Q: The target is a transposase family protein from Burkholderiaceae, with the sequence MTDILDLPGWSVIGARLDGNEYELEVECSAEPEACHRCGVIGRLYRHGAHPTTYRDSPIRGHTVRLLVKVRRYKCRDCGETFRQKLNGIRDDRHMTDRCVDFIQKQCLLQTFVNIADTVGCDEKTVRTLAAEHIAHVDGG

The starting minibinder is NNRRREDRYDRFKLQAKYMYIMIKKYLKEIKDEKKREKVRKFLRILKRIIKKMEKGFNEEAYREFMRFLREFREFIESQ

Computed backbone of the complex, before any changes:
Amino acid sequence: MTDILDLPGWSVIGARLDGNEYELEVECSAEPEACHRCGVIGRLYRHGAHPTTYRDSPIRGHTVRLLVKVRRYKCRDCGETFRQKLNGIRDDRHMTDRCVDFIQKQCLLQTFVNIADTVGCDEKTVRTLAAEHIAHVDGG
Amino acid sequence: NNRRREDRYDRFKLQAKYMYIMIKKYLKEIKDEKKREKVRKFLRILKRIIKKMEKGFNEEAYREFMRFLREFREFIESQ
């Protein structure tokens, strides 16, 4: 079953169009194998979830927002809790990796303001991602 | 006010510098000599614009950058 998101490790469980924005309810299939703290395997269980949103690349002129309940896990042996690792996500920017890549590529083709409007984010974020990309390229 | 105009101008300066670095990288990957020469011309124009921008607010440099952005986009889209 193909969905509109087409992002490995993710599936769409609901979708709606609210004005010019697609709101997609999504799930990430990633599961941790070992405890981050003690290294034990097979002793983790799901221990809650927290709703969060991420910005994705636009679809035919519509902005895209992903709604996800990020799972948390707890270790039966040491008691450490930690959150699900989300494939293809820049958590510090609340964006998918491909949205970040889209923004950085568009910086060669149009103004920061137009990019921000197209994606549905702040121009400051576009400016920051451009500066980050420059620093990364120079540093290696 | 002047602070807001300078902040906006600094954003264009940042974008111009970003583009210079990325277009230089793009040039290294081009094999066709005619295409390489066109890209070198864009880089020379952009470097002049950046030098003007570094001297402080310059409305002519801003207009030159906006023209550069349009022309470079047209070049890329024609490839």

All structures and binding outcomes here are computational estimates, and none has been measured.

The first design pairs Q15Y with I76M. The binder's Q15, in helix 1, hydrogen-bonds to the backbone of target C107 and Q110 and rests against T111 and F112. Its I76, in helix 3, grazes target L109. Is this variant a stronger or weaker binder?

A: Much weaker, by prediction, with no reliable placement on the target. Tyrosine probably cannot reproduce glutamine's backbone hydrogen bonds, though the two mutations' effects can't be separated.

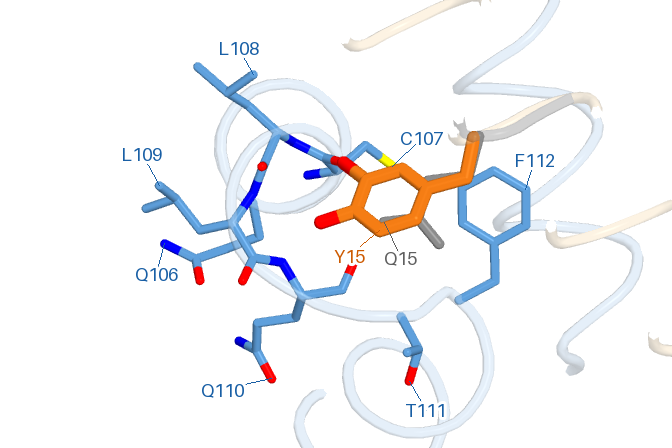
Q15Y near target C107, Q110, T111 and F112, with the old side chain gray, the new one orange and target residues blue. In every panel, a dashed line is a polar contact in that particular model; the discussion ignores those that don't recur across predictions.

Q: Binder L69, in helix 3, lies against target L109, Q110 and T111. What is the expected outcome of L69F?

A: Binding is expected to be impaired. Phenylalanine meets the same residues, but binder M66 loses contact with target T111, suggesting that the ring displaces nearby packing.

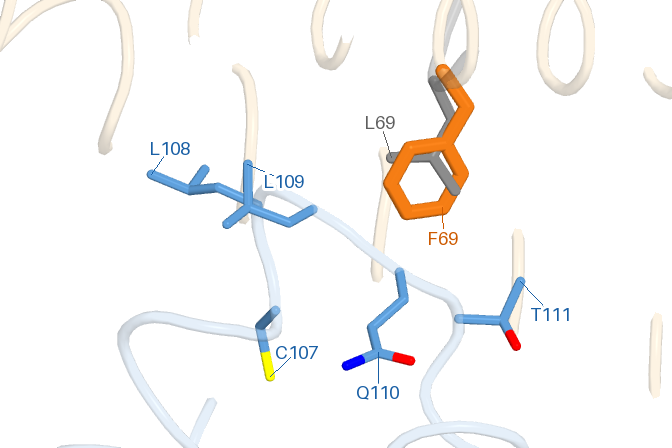
L69F beside target L109, Q110 and T111.

Q: Binder R73, also in helix 3, leans on target L109. True or false: R73Y would favor binding.

A: False; it is predicted to disfavor binding strongly. Tyrosine touches target L108 and L109, but the binder sits differently, perhaps because the original arrangement cannot accommodate a rigid ring.

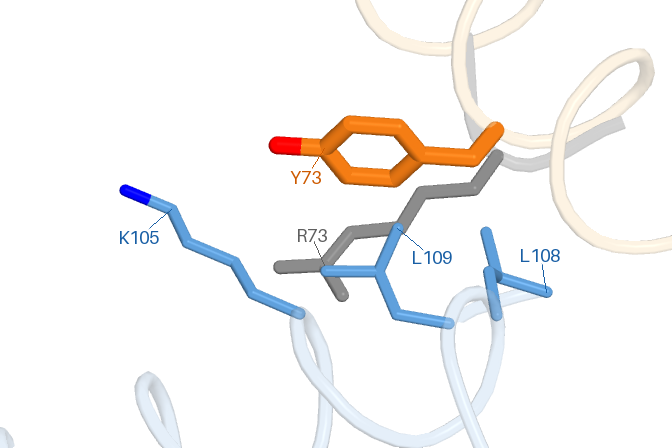
R73Y near target K105, L108 and L109, with the old binder overlaid on the new pose.

Q: Could Q15E, at the glutamine bonded to the target's backbone, boost predicted affinity?

A: No, it is predicted to reduce binding sharply, and no dependable binding mode emerges. Glutamate has nearly the same shape but cannot donate hydrogen bonds to backbone carbonyls, so the amide probably matters.

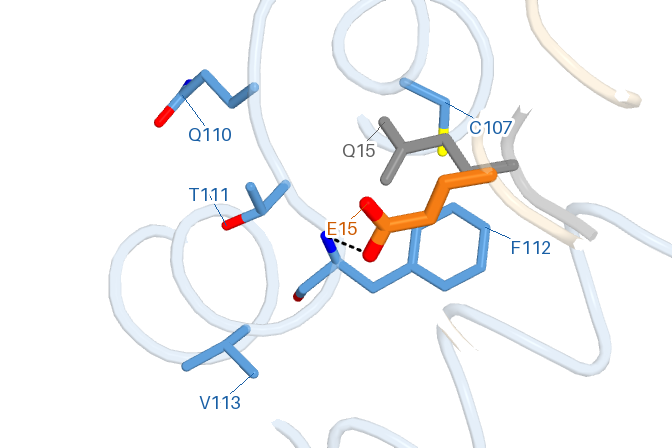
Q15E near target C107, Q110, T111 and F112.

Q: Binder R73 contacts target L109, and I76 just brushes it. What happens with R73E and I76V together?

A: Predicted binding deteriorates greatly. Both new side chains touch L109, so the contacts don't explain the loss, and neither mutation can be singled out.

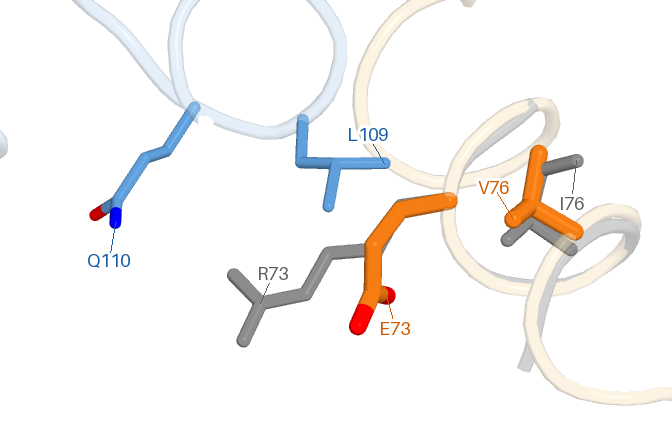
R73E and I76V beside target L109 and Q110.

Q: Binder R11, in helix 1, lies against target E123 and R127, forming a salt bridge with the first while close to the second's like charge. Would R11F make binding worse or better?

A: Worse, in the prediction. Phenylalanine still touches both, but it seems to keep the bulk between charged residues while giving up the salt bridge.

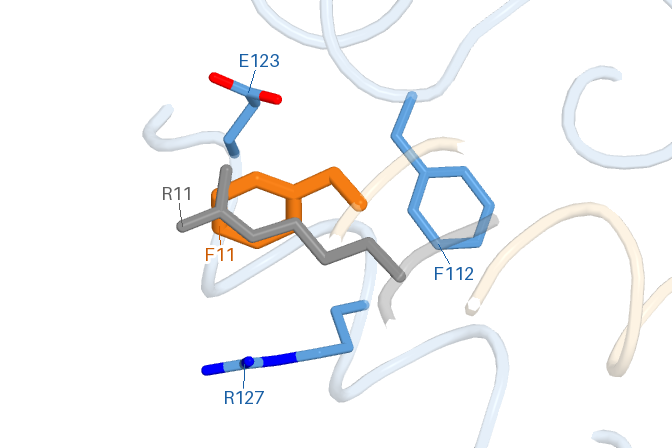
R11F among target F112, E123 and R127.

Q: Is R73Q, replacing the arginine against target L109, stronger or weaker than the running best?

A: Far weaker, as modelled. Glutamine hardly reaches L109. Reduced packing may contribute, though it seems a small change for so large a drop.

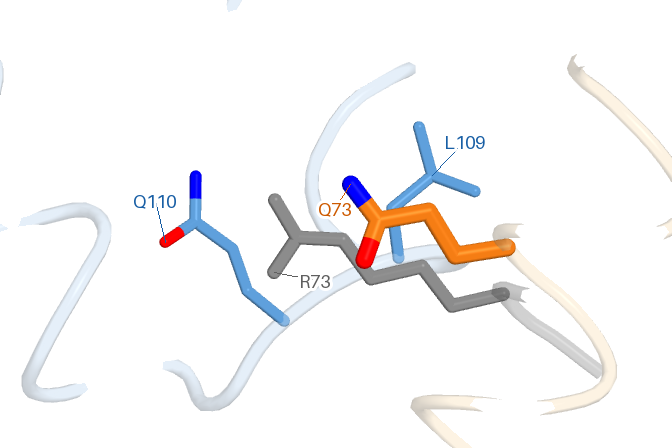
R73Q near target L109 and Q110.

Q: What is expected of L69Y, at the leucine covering target L109 through T111?

A: Modelled binding is badly impaired, and the binder's placement becomes uncertain. With both aromatic replacements faring poorly, space here appears limited, and tyrosine's hydroxyl may add a further penalty.

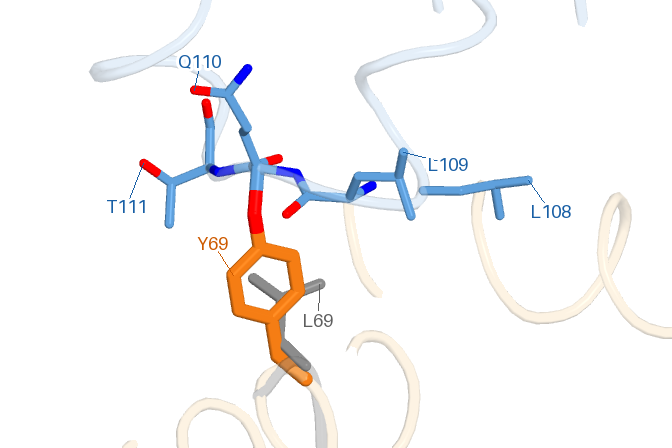
L69Y near target L108, L109, Q110 and T111.

Q: Binder M66, in helix 3, rests on target T111. True or false: M66Y would favor binding.

A: False; predicted binding falls, so the starting design remains the running best. Tyrosine keeps the T111 contact and binder I21 gains one with target V137, leaving no clear explanation.

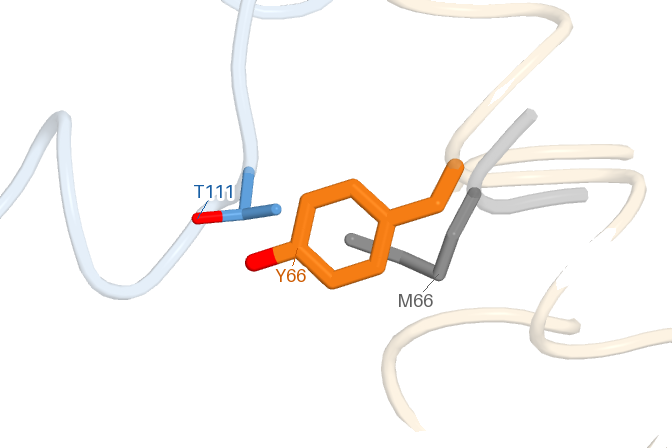
M66Y beside target T111.

Q: Could R11G, removing the arginine that bridges to target E123 and neighbors R127, boost predicted affinity?

A: Yes, it is expected to boost binding, and this becomes the running best. Glycine only skims target F112, E123 and R127, but binder D7 now forms a salt bridge and a backbone hydrogen bond with R127. Clearing both bulk and positive charge plausibly allows that pairing, whereas phenylalanine left the bulk.

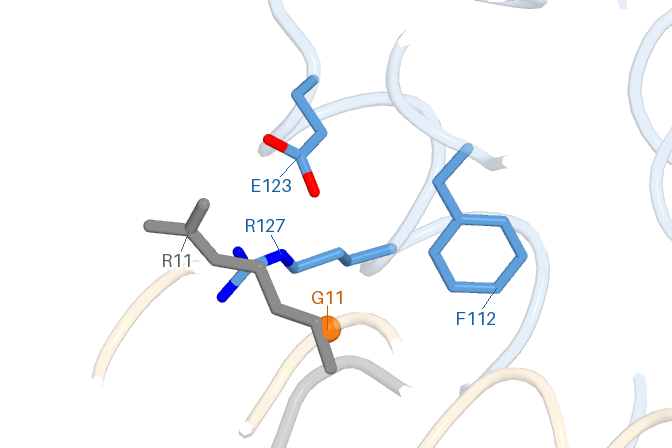
R11G near target F112, E123 and R127.

Q: In helix 1, binder D10 grazes target R127, and G11 lightly touches F112, E123 and R127. What happens with D10A plus G11E?

A: Predicted binding deteriorates severely. A10 has no lasting contact, while E11 bridges to target R127 but sits near the like charge of E123. Binder R8 gains a salt bridge to E123, yet D7 loses both links to R127, and Q15 leaves target T111. Glutamate may compete with D7, though D10A could also contribute.

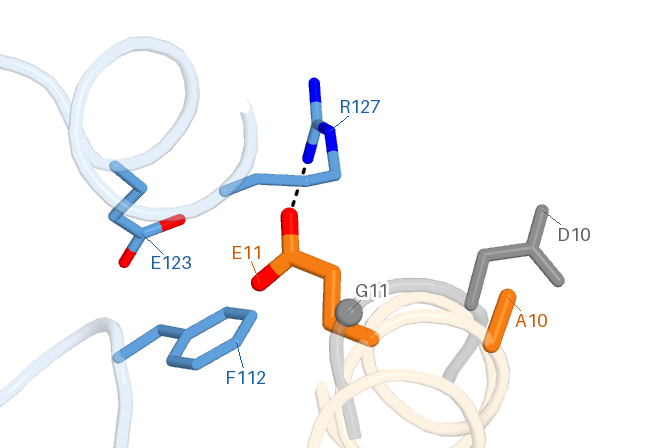
G11E and D10A near target F112, E123 and R127.

Q: Binder L14, in helix 1, nestles against target F112, R127 and A131. Would L14Y make binding worse or better?

A: Worse, by prediction. Tyrosine keeps F112 and R127 but loses A131, and D7's salt bridge disappears, although binder K25 reaches target V137. The larger ring may disturb the arrangement around R127.

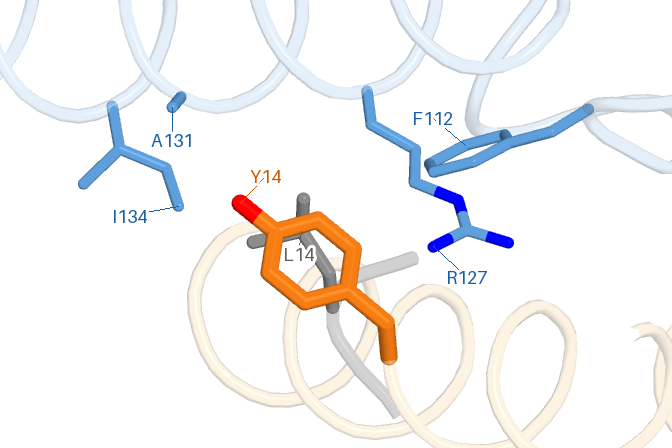
L14Y among target F112, R127, A131 and I134.

Q: Binder M22, further along helix 1, touches target L108, H133 and V137. Is M22I stronger or weaker?

A: Neither; it is predicted to be about on par and is not carried forward. Isoleucine retains L108 and H133, while binder K25 picks up V137. Another hydrophobic side chain apparently suffices.

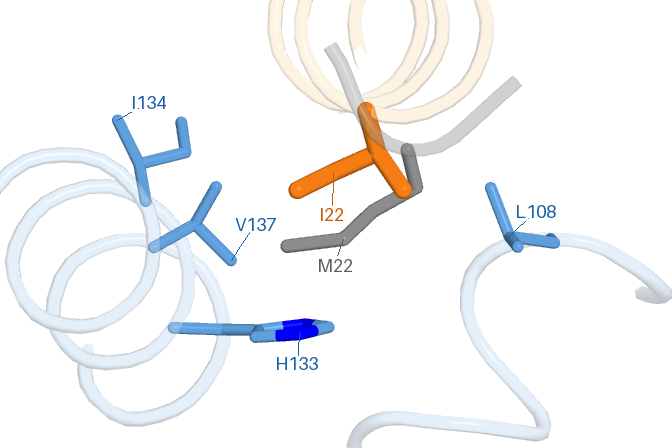
M22I among target L108, H133, I134 and V137.

Q: Binder I21, in helix 1, contacts target I134, and M66 contacts target T111. What is the expected outcome of I21Q with M66G?

A: Binding is expected to be greatly impaired. Neither replacement holds a steady contact, and binder L14 loses target F112, though K25 gains V137. Lost nonpolar packing is a plausible cause, and glycine may also loosen helix 3, but each mutation's share is unknown.

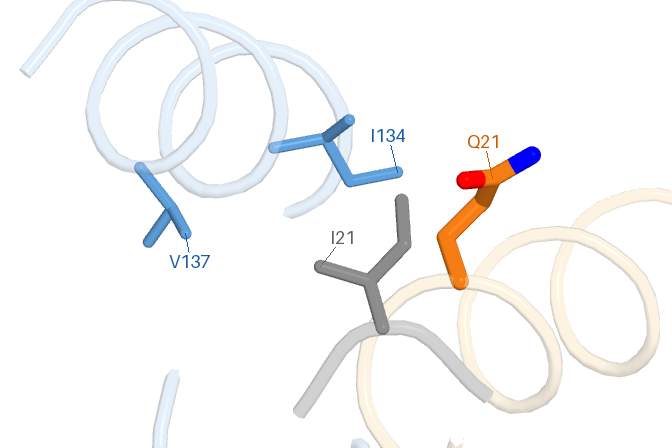
I21Q near target I134 and V137.

Q: Binder Y18, in helix 1, sits among target C107, L108, A130, H133 and I134, hydrogen-bonding to H133 and the Q104 backbone. True or false: Y18F would favor binding.

A: False; predicted binding is essentially unchanged, and tyrosine stays. Phenylalanine loses the hydrogen bonds but preserves the packing, while binder K25 gains target V137. The ring seems to matter more than the hydroxyl.

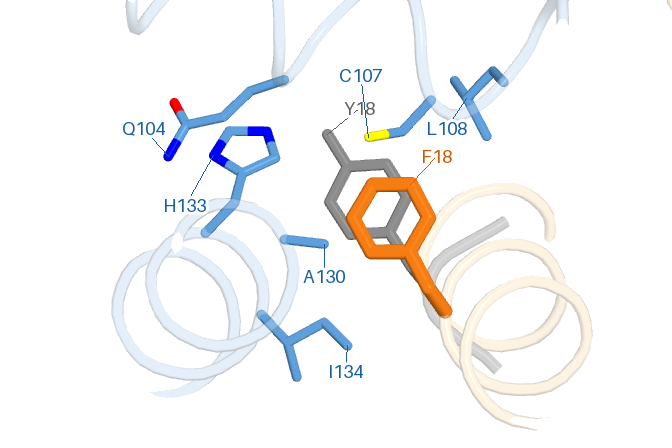
Y18F among target Q104, C107, L108, A130, H133 and I134.

Q: In the running best, binder I21 touches target I134, while R73 lies against target L109 and hydrogen-bonds to its backbone. Could I21V with R73S boost predicted affinity?

A: Yes, the pair is predicted to boost binding, and both mutations join the running best. Valine contacts target V137 instead of I134, and serine touches L109 without the hydrogen bond. Smaller side chains may let the helices settle better, but neither mutation appears alone, and the other R73 replacements were made before R11G.

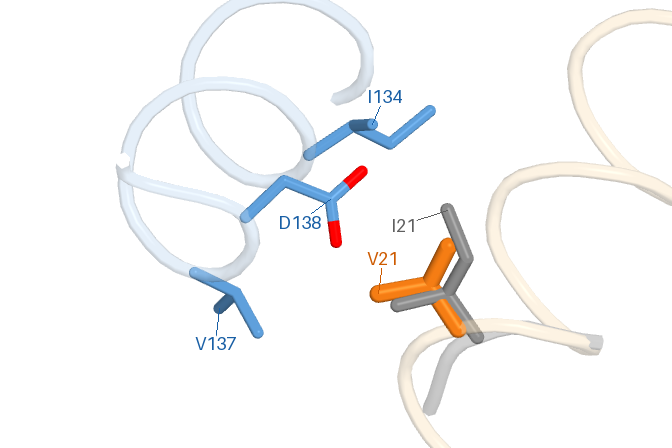
I21V near target I134, V137 and D138.

Q: Binder R8, in helix 1, makes only glancing contact with target R127. What happens with R8Q?

A: Computed binding stays about level, and arginine is retained. Glutamine's contact is just as faint, suggesting that this position contributes little.

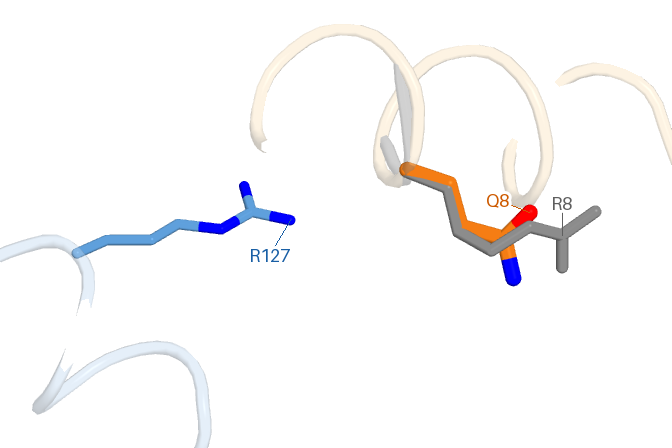
R8Q near target R127.

Q: Which design is best overall?

A: The one carrying R11G, I21V and R73S, predicted to bind far better than the start, with a confidently modelled interface. Its sequence is NNRRREDRYDGFKLQAKYMYVMIKKYLKEIKDEKKREKVRKFLRILKRIIKKMEKGFNEEAYREFMRFLREFSEFIESQ

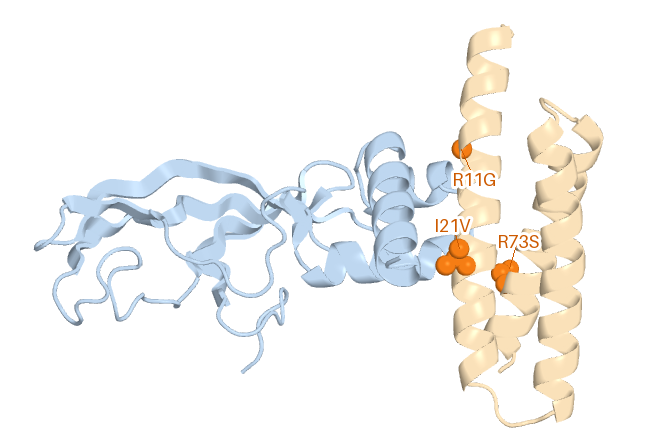
The final complex, with the target pale blue, the binder pale orange and side chains that differ from the start as orange spheres.

Q: What does this target want from a binder?

A: The predictions favor a first helix anchored by glutamine at 15, bonding to the backbone of target C107, Q110 and F112, and by an aromatic ring at 18, between target L108, H133 and I134. Around these, they favor moderately sized hydrophobic residues: leucine at 14 against target F112, methionine or isoleucine at 22 against L108 and H133, and valine at 21 against V137. Glycine at 11 appears to leave room for binder D7 to pair with target R127.

On helix 3, they favor M66 and L69 covering the target's L109 to T111 stretch. Serine at 73 is supported only alongside valine at 21.

They disfavor replacing Q15, putting aromatic rings at 11, 14, 66, 69 or 73, and using glutamine at 73. Designs with glutamate at 11 or 73, or with the nonpolar side chains at both 21 and 66 removed, also rank poorly, though those all involve paired mutations.